Client: What is the target?

Consultant: A bacterial protein of the polyketide cyclase / dehydrase and lipid transport family, possibly just one domain of it.

Client: These are the sequences.

Target: MLTIRSEVTVPGLTAAEVTGFLSDWTDAAYQQWWPGVHLRLHPVAAGRSGHVGDEVFMDEFIGKRRLRMTAVVVEAEPGRKIVWQMKKGVRLPAWLTIEVTDVTGGVHVRHTITAGWTGPGRLVDPLLRMYFSPDFATAMDQHVHTEFPLIPQRLHPAAQVRPLDDRSQP

Starting minibinder: DAFDEVVEALIIFLKLVRDEEELFSDKKFTKNLKRRVRQIYDAVAEAKGESSDTFERLWDEVFRRRR

Predicted complex (target, then binder):
């Protein structure tokens, strides 16, 4: 089982805001979140209840690599956790888990990619290390550390009309 | 069947790489990938008595249509 984990703390957000923000998708909103890096994100199928079973098409740069695939929500706990399984025609043995925790003045985000086959398919797991290389892990960590701090200007635009002053930060 | 599950996993992985231009166009990456896929395929094919001709057909079917 391969694991790539990044953590970031973002001022001015709640855990509920992050999970809600990550559950509402249009291409335009995704592009506004991070112009030039986020390209497309839109629903392609709806689940039966809540968000579980929802499928979204995603298209973005992670460093120099452009990833285009479908993500299927397999767990959704508002204010705490969302898990997507990657899909490209068929379900892939790759998951993204976003865990959020309220902290003083903001939110702590844990971004975890896990990948690996079960059963005889485990013989193919070494190829996942070529795909999720050390260079990819570095690019993903930088991506997460840029991506999540951009959320406040999307959710709280009124707070963004005044000049930001680092003196108000902890 | 272990052979069928490994071959299915290989096909899934190869299609993932094929559809990502930055990996698919990287000649060093794809050369290394072909070598490793052949090693995995040969191991399970030997156990089942399958021929290496099936590997080349698998590889060409997945990658030839992208190039």
């Amino acid at each position: 089982m391969l694991t790539i984990r990044s953590e970031v703390t973002v001022p001015g957000l709640t855990a509920a805001e992050v999970t809600g923000f990550l559950s509402d998708w249009t291409d335009a909103a995704y592009q506004q979140w991070w112009p030039g890096v986020h390209l497309r994100l839109h629903p392609v199928a709806a689940g039966r209840s809540g968000h579980v079973g929802d499928e979204v098409f995603m298209d973005e740069f992670i460093g120099k690599r452009r990833l285009r695939m479908t993500a299927v929500v397999v767990e959704a706990e508002p204010g705490r956790k969302i898990v997507w399984q990657m899909k490209k025609g068929v379900r892939l043995p790759a998951w993204l888990t976003i865990e959020v925790t309220d902290v003083t003045g903001g939110v702590h985000v844990r971004h975890t990619i896990t990948a690996g086959w079960t059963g005889p398919g485990r013989l193919v797991d070494p190829l996942l290390r070529m795909y999720f290389s050390p260079d990819f892990a570095t690019a993903m960590d930088q991506h997460v550390h840029t991506e999540f701090p951009l959320i406040p200007q999307r959710l709280h635009p009124a707070a963004q009309v005044r000049p930001l002053d680092d003196r108000s930060q902890p | 069947d272990a052979f069928d599950e490994v071959v299915e996993a290989l096909i899934i992985f190869l299609k993932l790489v094929r559809d990502e231009e930055e990996l698919f166009s990287d000649k060093k990456f794809t050369k290394n990938l072909k070598r490793r896929v052949r090693q995995i395929y040969d191991a399970v094919a030997e156990a089942k008595g399958e021929s290496s001709d099936t590997f080349e057909r698998l590889w060409d079917e997945v990658f030839r249509r992208r190039r």

Where is the site?

Consultant: It spans a largely hydrophobic helical stretch from P120 to Y131, a strand bearing R65 and R66, and loop residues K88, V90 and W117. Throughout, residues numbered above 60 are the target's and lower ones the binder's. All structures and binding effects here are computed, not measured.

Client: Binder E20 forms a salt bridge with target R65 and a hydrogen bond with Y131, R36 lies against L127 and M130, and V37 grazes L127. How would E20→L, R36→F and V37→A change the interaction?

Consultant: They are predicted to weaken it greatly, leaving no reliable binding pose. Leucine can make neither of E20's polar bonds, a plausible but unisolated cause.

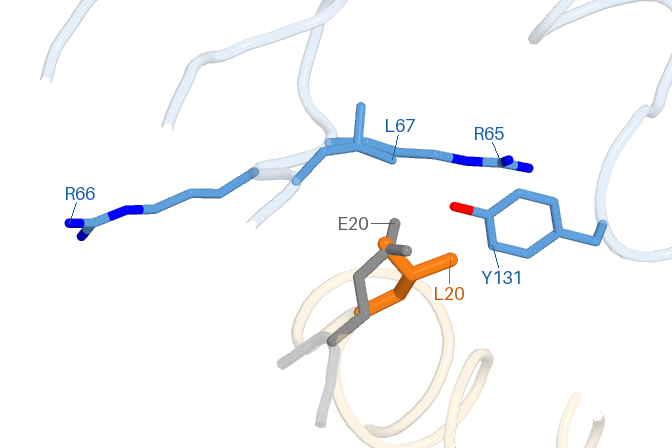
E20→L near target R65 and Y131, with the old side chain gray, the new one orange and target residues blue. Here and below, any dashes link polar atoms that lie close in one sampled model; only those that persist from model to model count as bonds in the text.

Client: L10 touches V124, and E22 touches R65 and R66. Categorise L10→S, E20→R and E22→I: affinity-enhancing, affinity-reducing or affinity-neutral.

Consultant: Strongly affinity-reducing, by prediction, with no convincing complex. Both acids near R65 disappear, arginine may repel it, and serine offers V124 little hydrophobic surface.

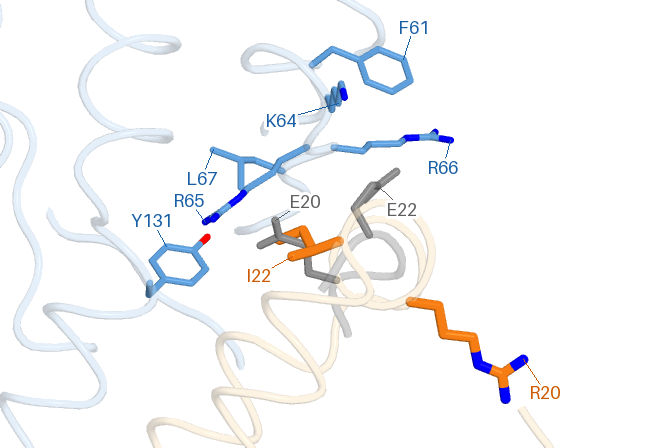
E22→I and E20→R near target K64, R65, R66 and Y131.

Client: E5 meets P120, and L33 meets L127 and M130. Could you help me understand how E5→R, E22→K and L33→I affect recognition?

Consultant: Predicted recognition looks essentially the same. R5 keeps P120, K22 touches K64 and R65, and I33 keeps only M130, while F13 loses W117 and Y131. Position 22 apparently needn't be acidic.

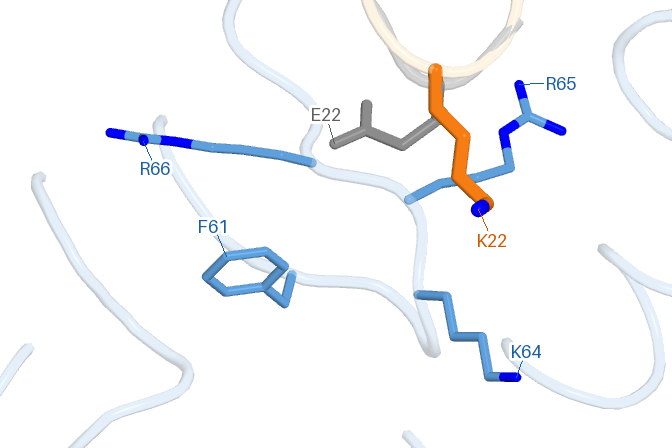
E22→K near target K64, R65 and R66.

Client: D26 has no lasting target contact. Will E20→D, D26→N and R36→N let the binder engage more strongly?

Consultant: No, about as strongly in the model. D20 keeps the R65 salt bridge without the Y131 hydrogen bond, and N36 only skims L127 and M130. Retaining the charge may suffice at 20.

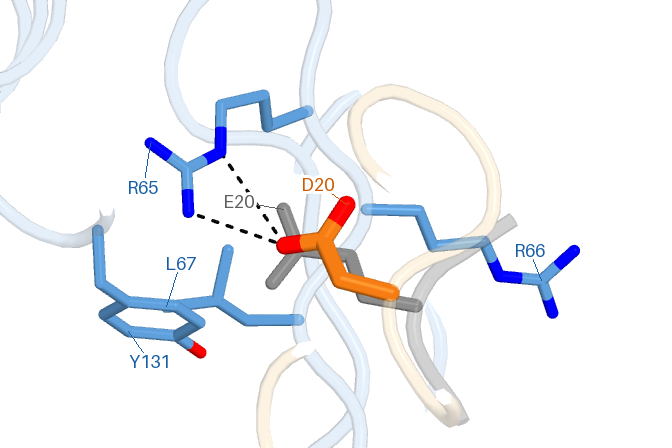
E20→D near target R65 and Y131.

Client: A2 rests on P120 and D19 on K88. How would A2→S, D19→L and E22→D change the interaction?

Consultant: They would weaken it, the prediction says. S2 keeps P120 and L19 adds M69, but D22 slips off R65 and R66. Binder I12 also loses V90, and F13 loses Y131, so the cost may be shared.

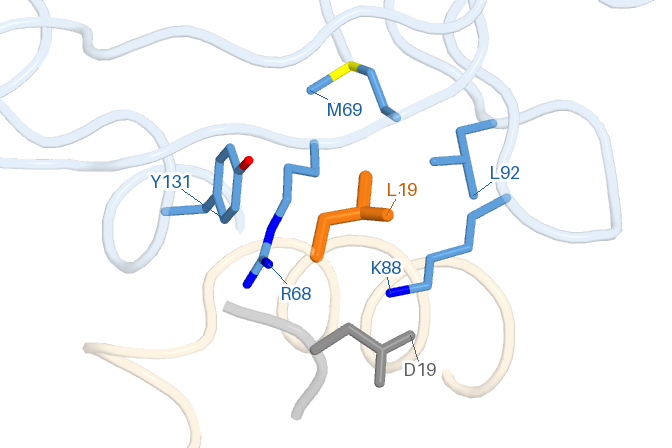
D19→L near target M69 and K88.

Client: L16 contacts Y131, and L23 contacts R65 and Y131. Categorise L16→I, E20→I and L23→F.

Consultant: Predicted to be strongly affinity-reducing. I16 shifts to L92, F23 loses R65, and I20 touches Y131 without polar bonds. New salt bridges from D19 to K88 and E22 to R65 apparently cannot compensate.

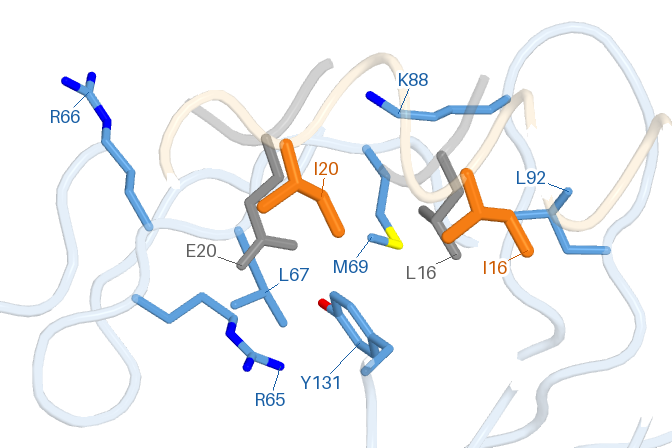
E20→I and L16→I near target R65, L92 and Y131.

Client: F29 sits against M130, and V44 brushes L123. What do F29→P, R36→Y and V44→P do to recognition?

Consultant: Predicted recognition suffers. Neither proline holds a target contact, and Y36 scarcely reaches L127 and M130. Proline lacks the backbone hydrogen a helix uses, so the binder's third helix may distort.

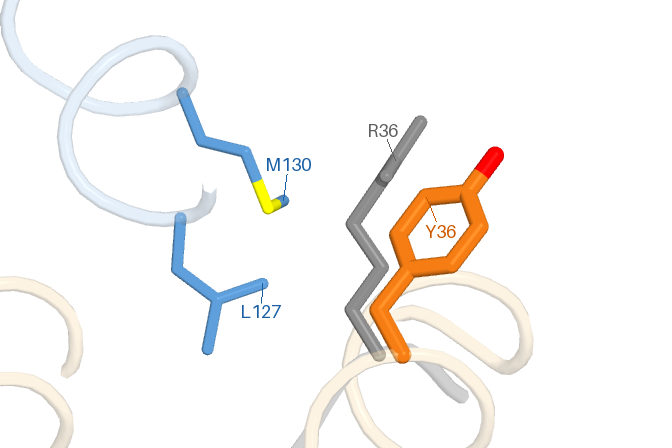
R36→Y near target L127 and M130.

Client: V6 touches P120 and L123, and I40 touches L123 and L127. Will V6→T, E20→Q and I40→E strengthen engagement?

Consultant: No, it is predicted to be far weaker. T6 and Q20 form hydrogen bonds to the backbones of P120 and R66 respectively, but the R65 salt bridge goes. E40 also puts a charge against hydrophobic L127, which is probably costly.

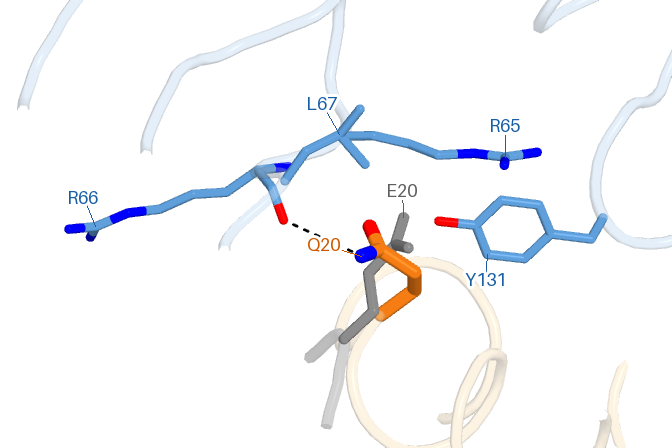
E20→Q near target R65, R66 and Y131.

Client: Back at the P120 to V124 patch, how would E5→S, V6→L and L10→I change the interaction?

Consultant: They would be expected to weaken it. S5 keeps P120, but L6 loses it and I10 hardly reaches V124. Shape seems to matter here as well as hydrophobicity.

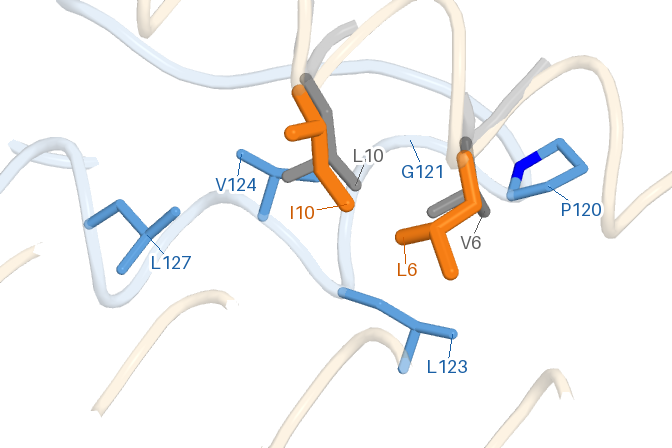
V6→L and L10→I near target P120, L123 and V124.

Client: Categorise E22→Y and L23→D, both at R65, with L33→Y at L127 and M130.

Consultant: Strongly affinity-reducing in the prediction, with no dependable pose. Aspartate may poorly replace leucine against Y131, though either tyrosine could also interfere.

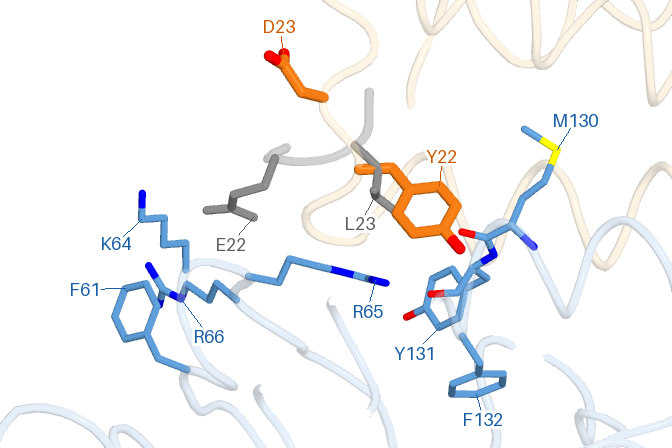
E22→Y and L23→D overlaid on the earlier design's pose, near target R65 and Y131.

Client: F13 nestles among W117, L127, L128 and Y131. How do F13→N, D19→N and L23→A affect recognition?

Consultant: Predicted recognition suffers badly, and no trustworthy pose emerges. Polar asparagine probably suits that hydrophobic pocket poorly, while alanine removes most of L23's packing surface.

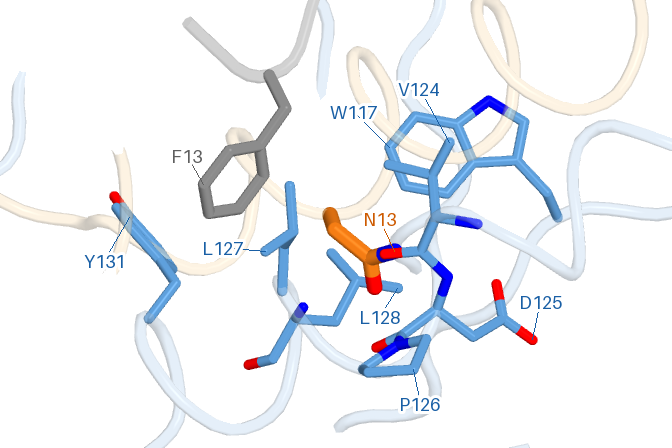
F13→N overlaid on the earlier design's pose, near target W117, L127, L128 and Y131.

Client: E21 and D42 make no consistent target contact. Will F13→I, E21→D and D42→T strengthen engagement?

Consultant: Yes, it is predicted to be stronger, and this candidate replaces the starting design as the incumbent. I13 keeps W117, L127 and L128 but not Y131, D21 grazes R68, and binder L16 gains L92. A smaller hydrophobic residue may seat better, though no mutation is isolated.

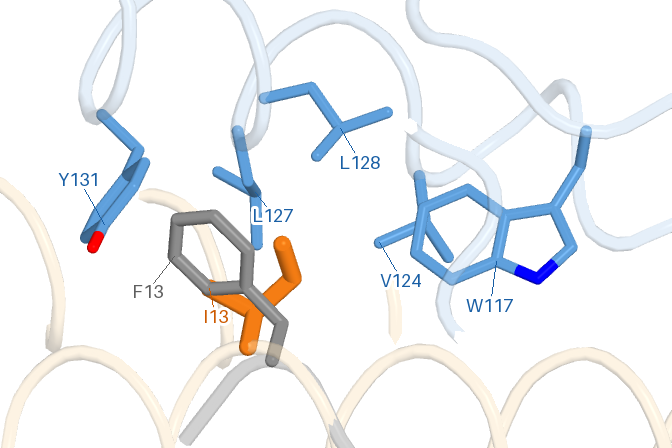
F13→I near target W117, L127, L128 and Y131.

Client: V17 just brushes Y131. How would V17→I, D19→F and R36→Q change the incumbent's interaction?

Consultant: They likely wouldn't change it, by prediction. I17 settles against Y131, F19 only skims K88, and Q36 keeps M130. Binder D21 gains a salt bridge to R68 while I13 loses W117 and L128, so gains may offset losses.

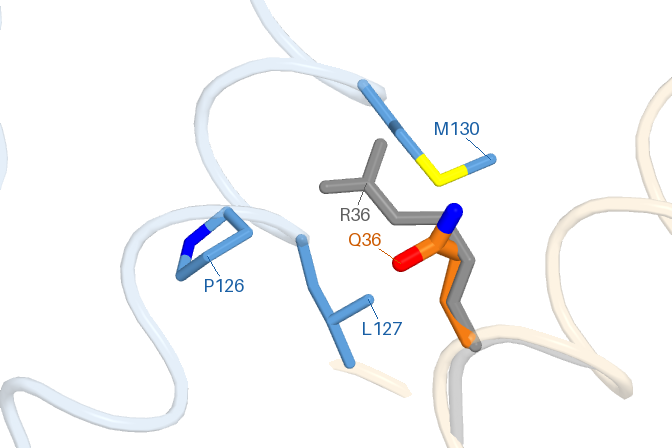
R36→Q near target L127 and M130.

Client: L10 still meets V124, I13 occupies its pocket, and V37 grazes L127. Categorise L10→M, I13→V and V37→A.

Consultant: Affinity-enhancing in the model, so this becomes the incumbent. M10 reaches both V124 and L127, V13 keeps isoleucine's partners, and A37 meets L127 as R36 leaves it. Smaller side chains may let flexible methionine fit around L127.

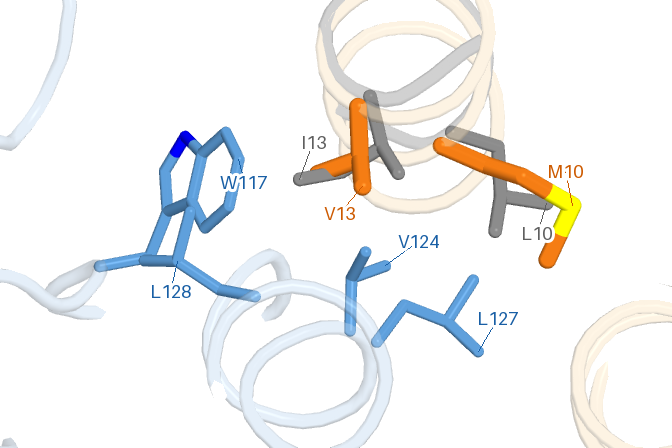
I13→V and L10→M near target W117, V124, L127 and L128.

Client: I12 contacts V90 and W117, and R36 now only M130. What do I12→V, V17→R and R36→M do to recognition?

Consultant: Predicted recognition suffers severely, with no credible pose. Valine may fall short of V90, or R17 may crowd Y131 and repel R65; the cause is unresolved.

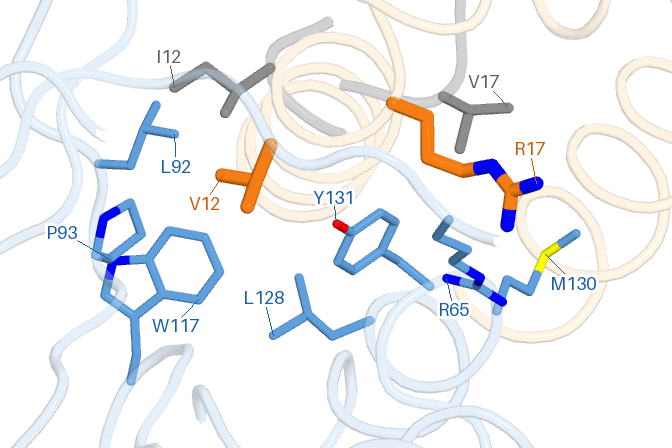
I12→V and V17→R near target R65, W117 and Y131.

Client: E22 now touches R65 and hydrogen-bonds to R66's backbone; K27 and K34 hold no target contact. Will E22→V, K27→P and K34→R strengthen engagement?

Consultant: No, modelled binding is about as strong. V22 merely brushes K64 and R65, and P27 and R34 stay clear. That hydrogen bond seems dispensable.

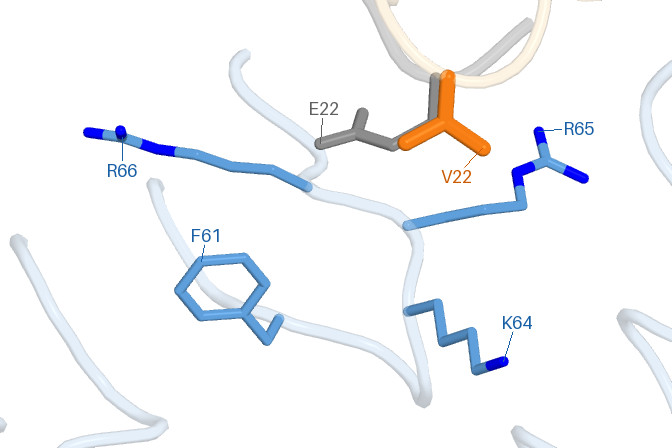
E22→V near target K64, R65 and R66.

Client: A2 remains on P120, and E20 on R65 and Y131. How would A2→V, E20→D and E22→V change the interaction?

Consultant: Predictions suggest they wouldn't. V2 keeps P120, V22 touches R65, and D20 loses Y131 but retains its salt bridge, again suggesting charge is what counts. New bonds from D19 to R68 and K88 may also compensate.

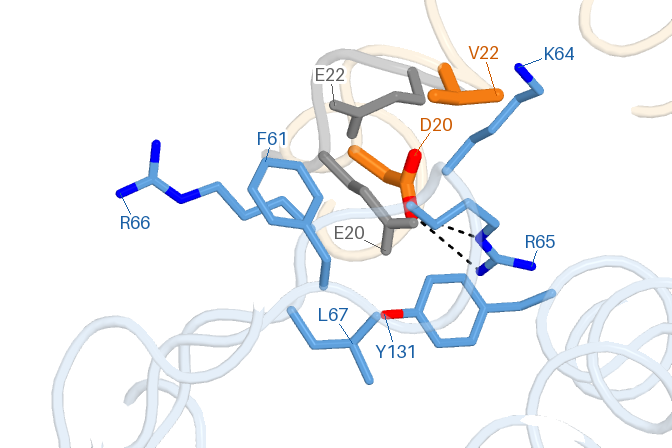
E20→D and E22→V near target R65, R66 and Y131.

Client: Which design is best overall?

Consultant: The incumbent, carrying L10→M, F13→V, E21→D, V37→A and D42→T. Its interface is confidently modelled, and it is predicted to bind better than the start.

Final design: DAFDEVVEAMIIVLKLVRDEDELFSDKKFTKNLKRRARQIYTAVAEAKGESSDTFERLWDEVFRRRR

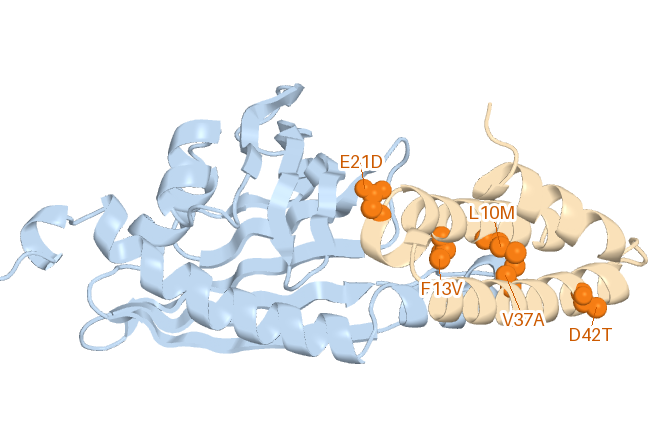
The final complex, with the target pale blue, the binder pale orange and side chains differing from the start as orange spheres.

Client: What does this target want from a binder?

Consultant: The predictions favor hydrophobic side chains along its helical stretch: valine at binder position 6, methionine at 10, valine or isoleucine at 13, alanine at 37 and isoleucine at 40. They also favor keeping I12 against V90 and W117, L16 and L23 against Y131, F29 against M130, and an acid at 20 for R65. Positions 22 and 36 tolerate more variety.

Mutations came in groups, so individual roles are inferences. Still, the predictions argue against losing the negative charge at 20, replacing L23, putting polar residues at 10, 13 or 40, and introducing prolines at 29 and 44.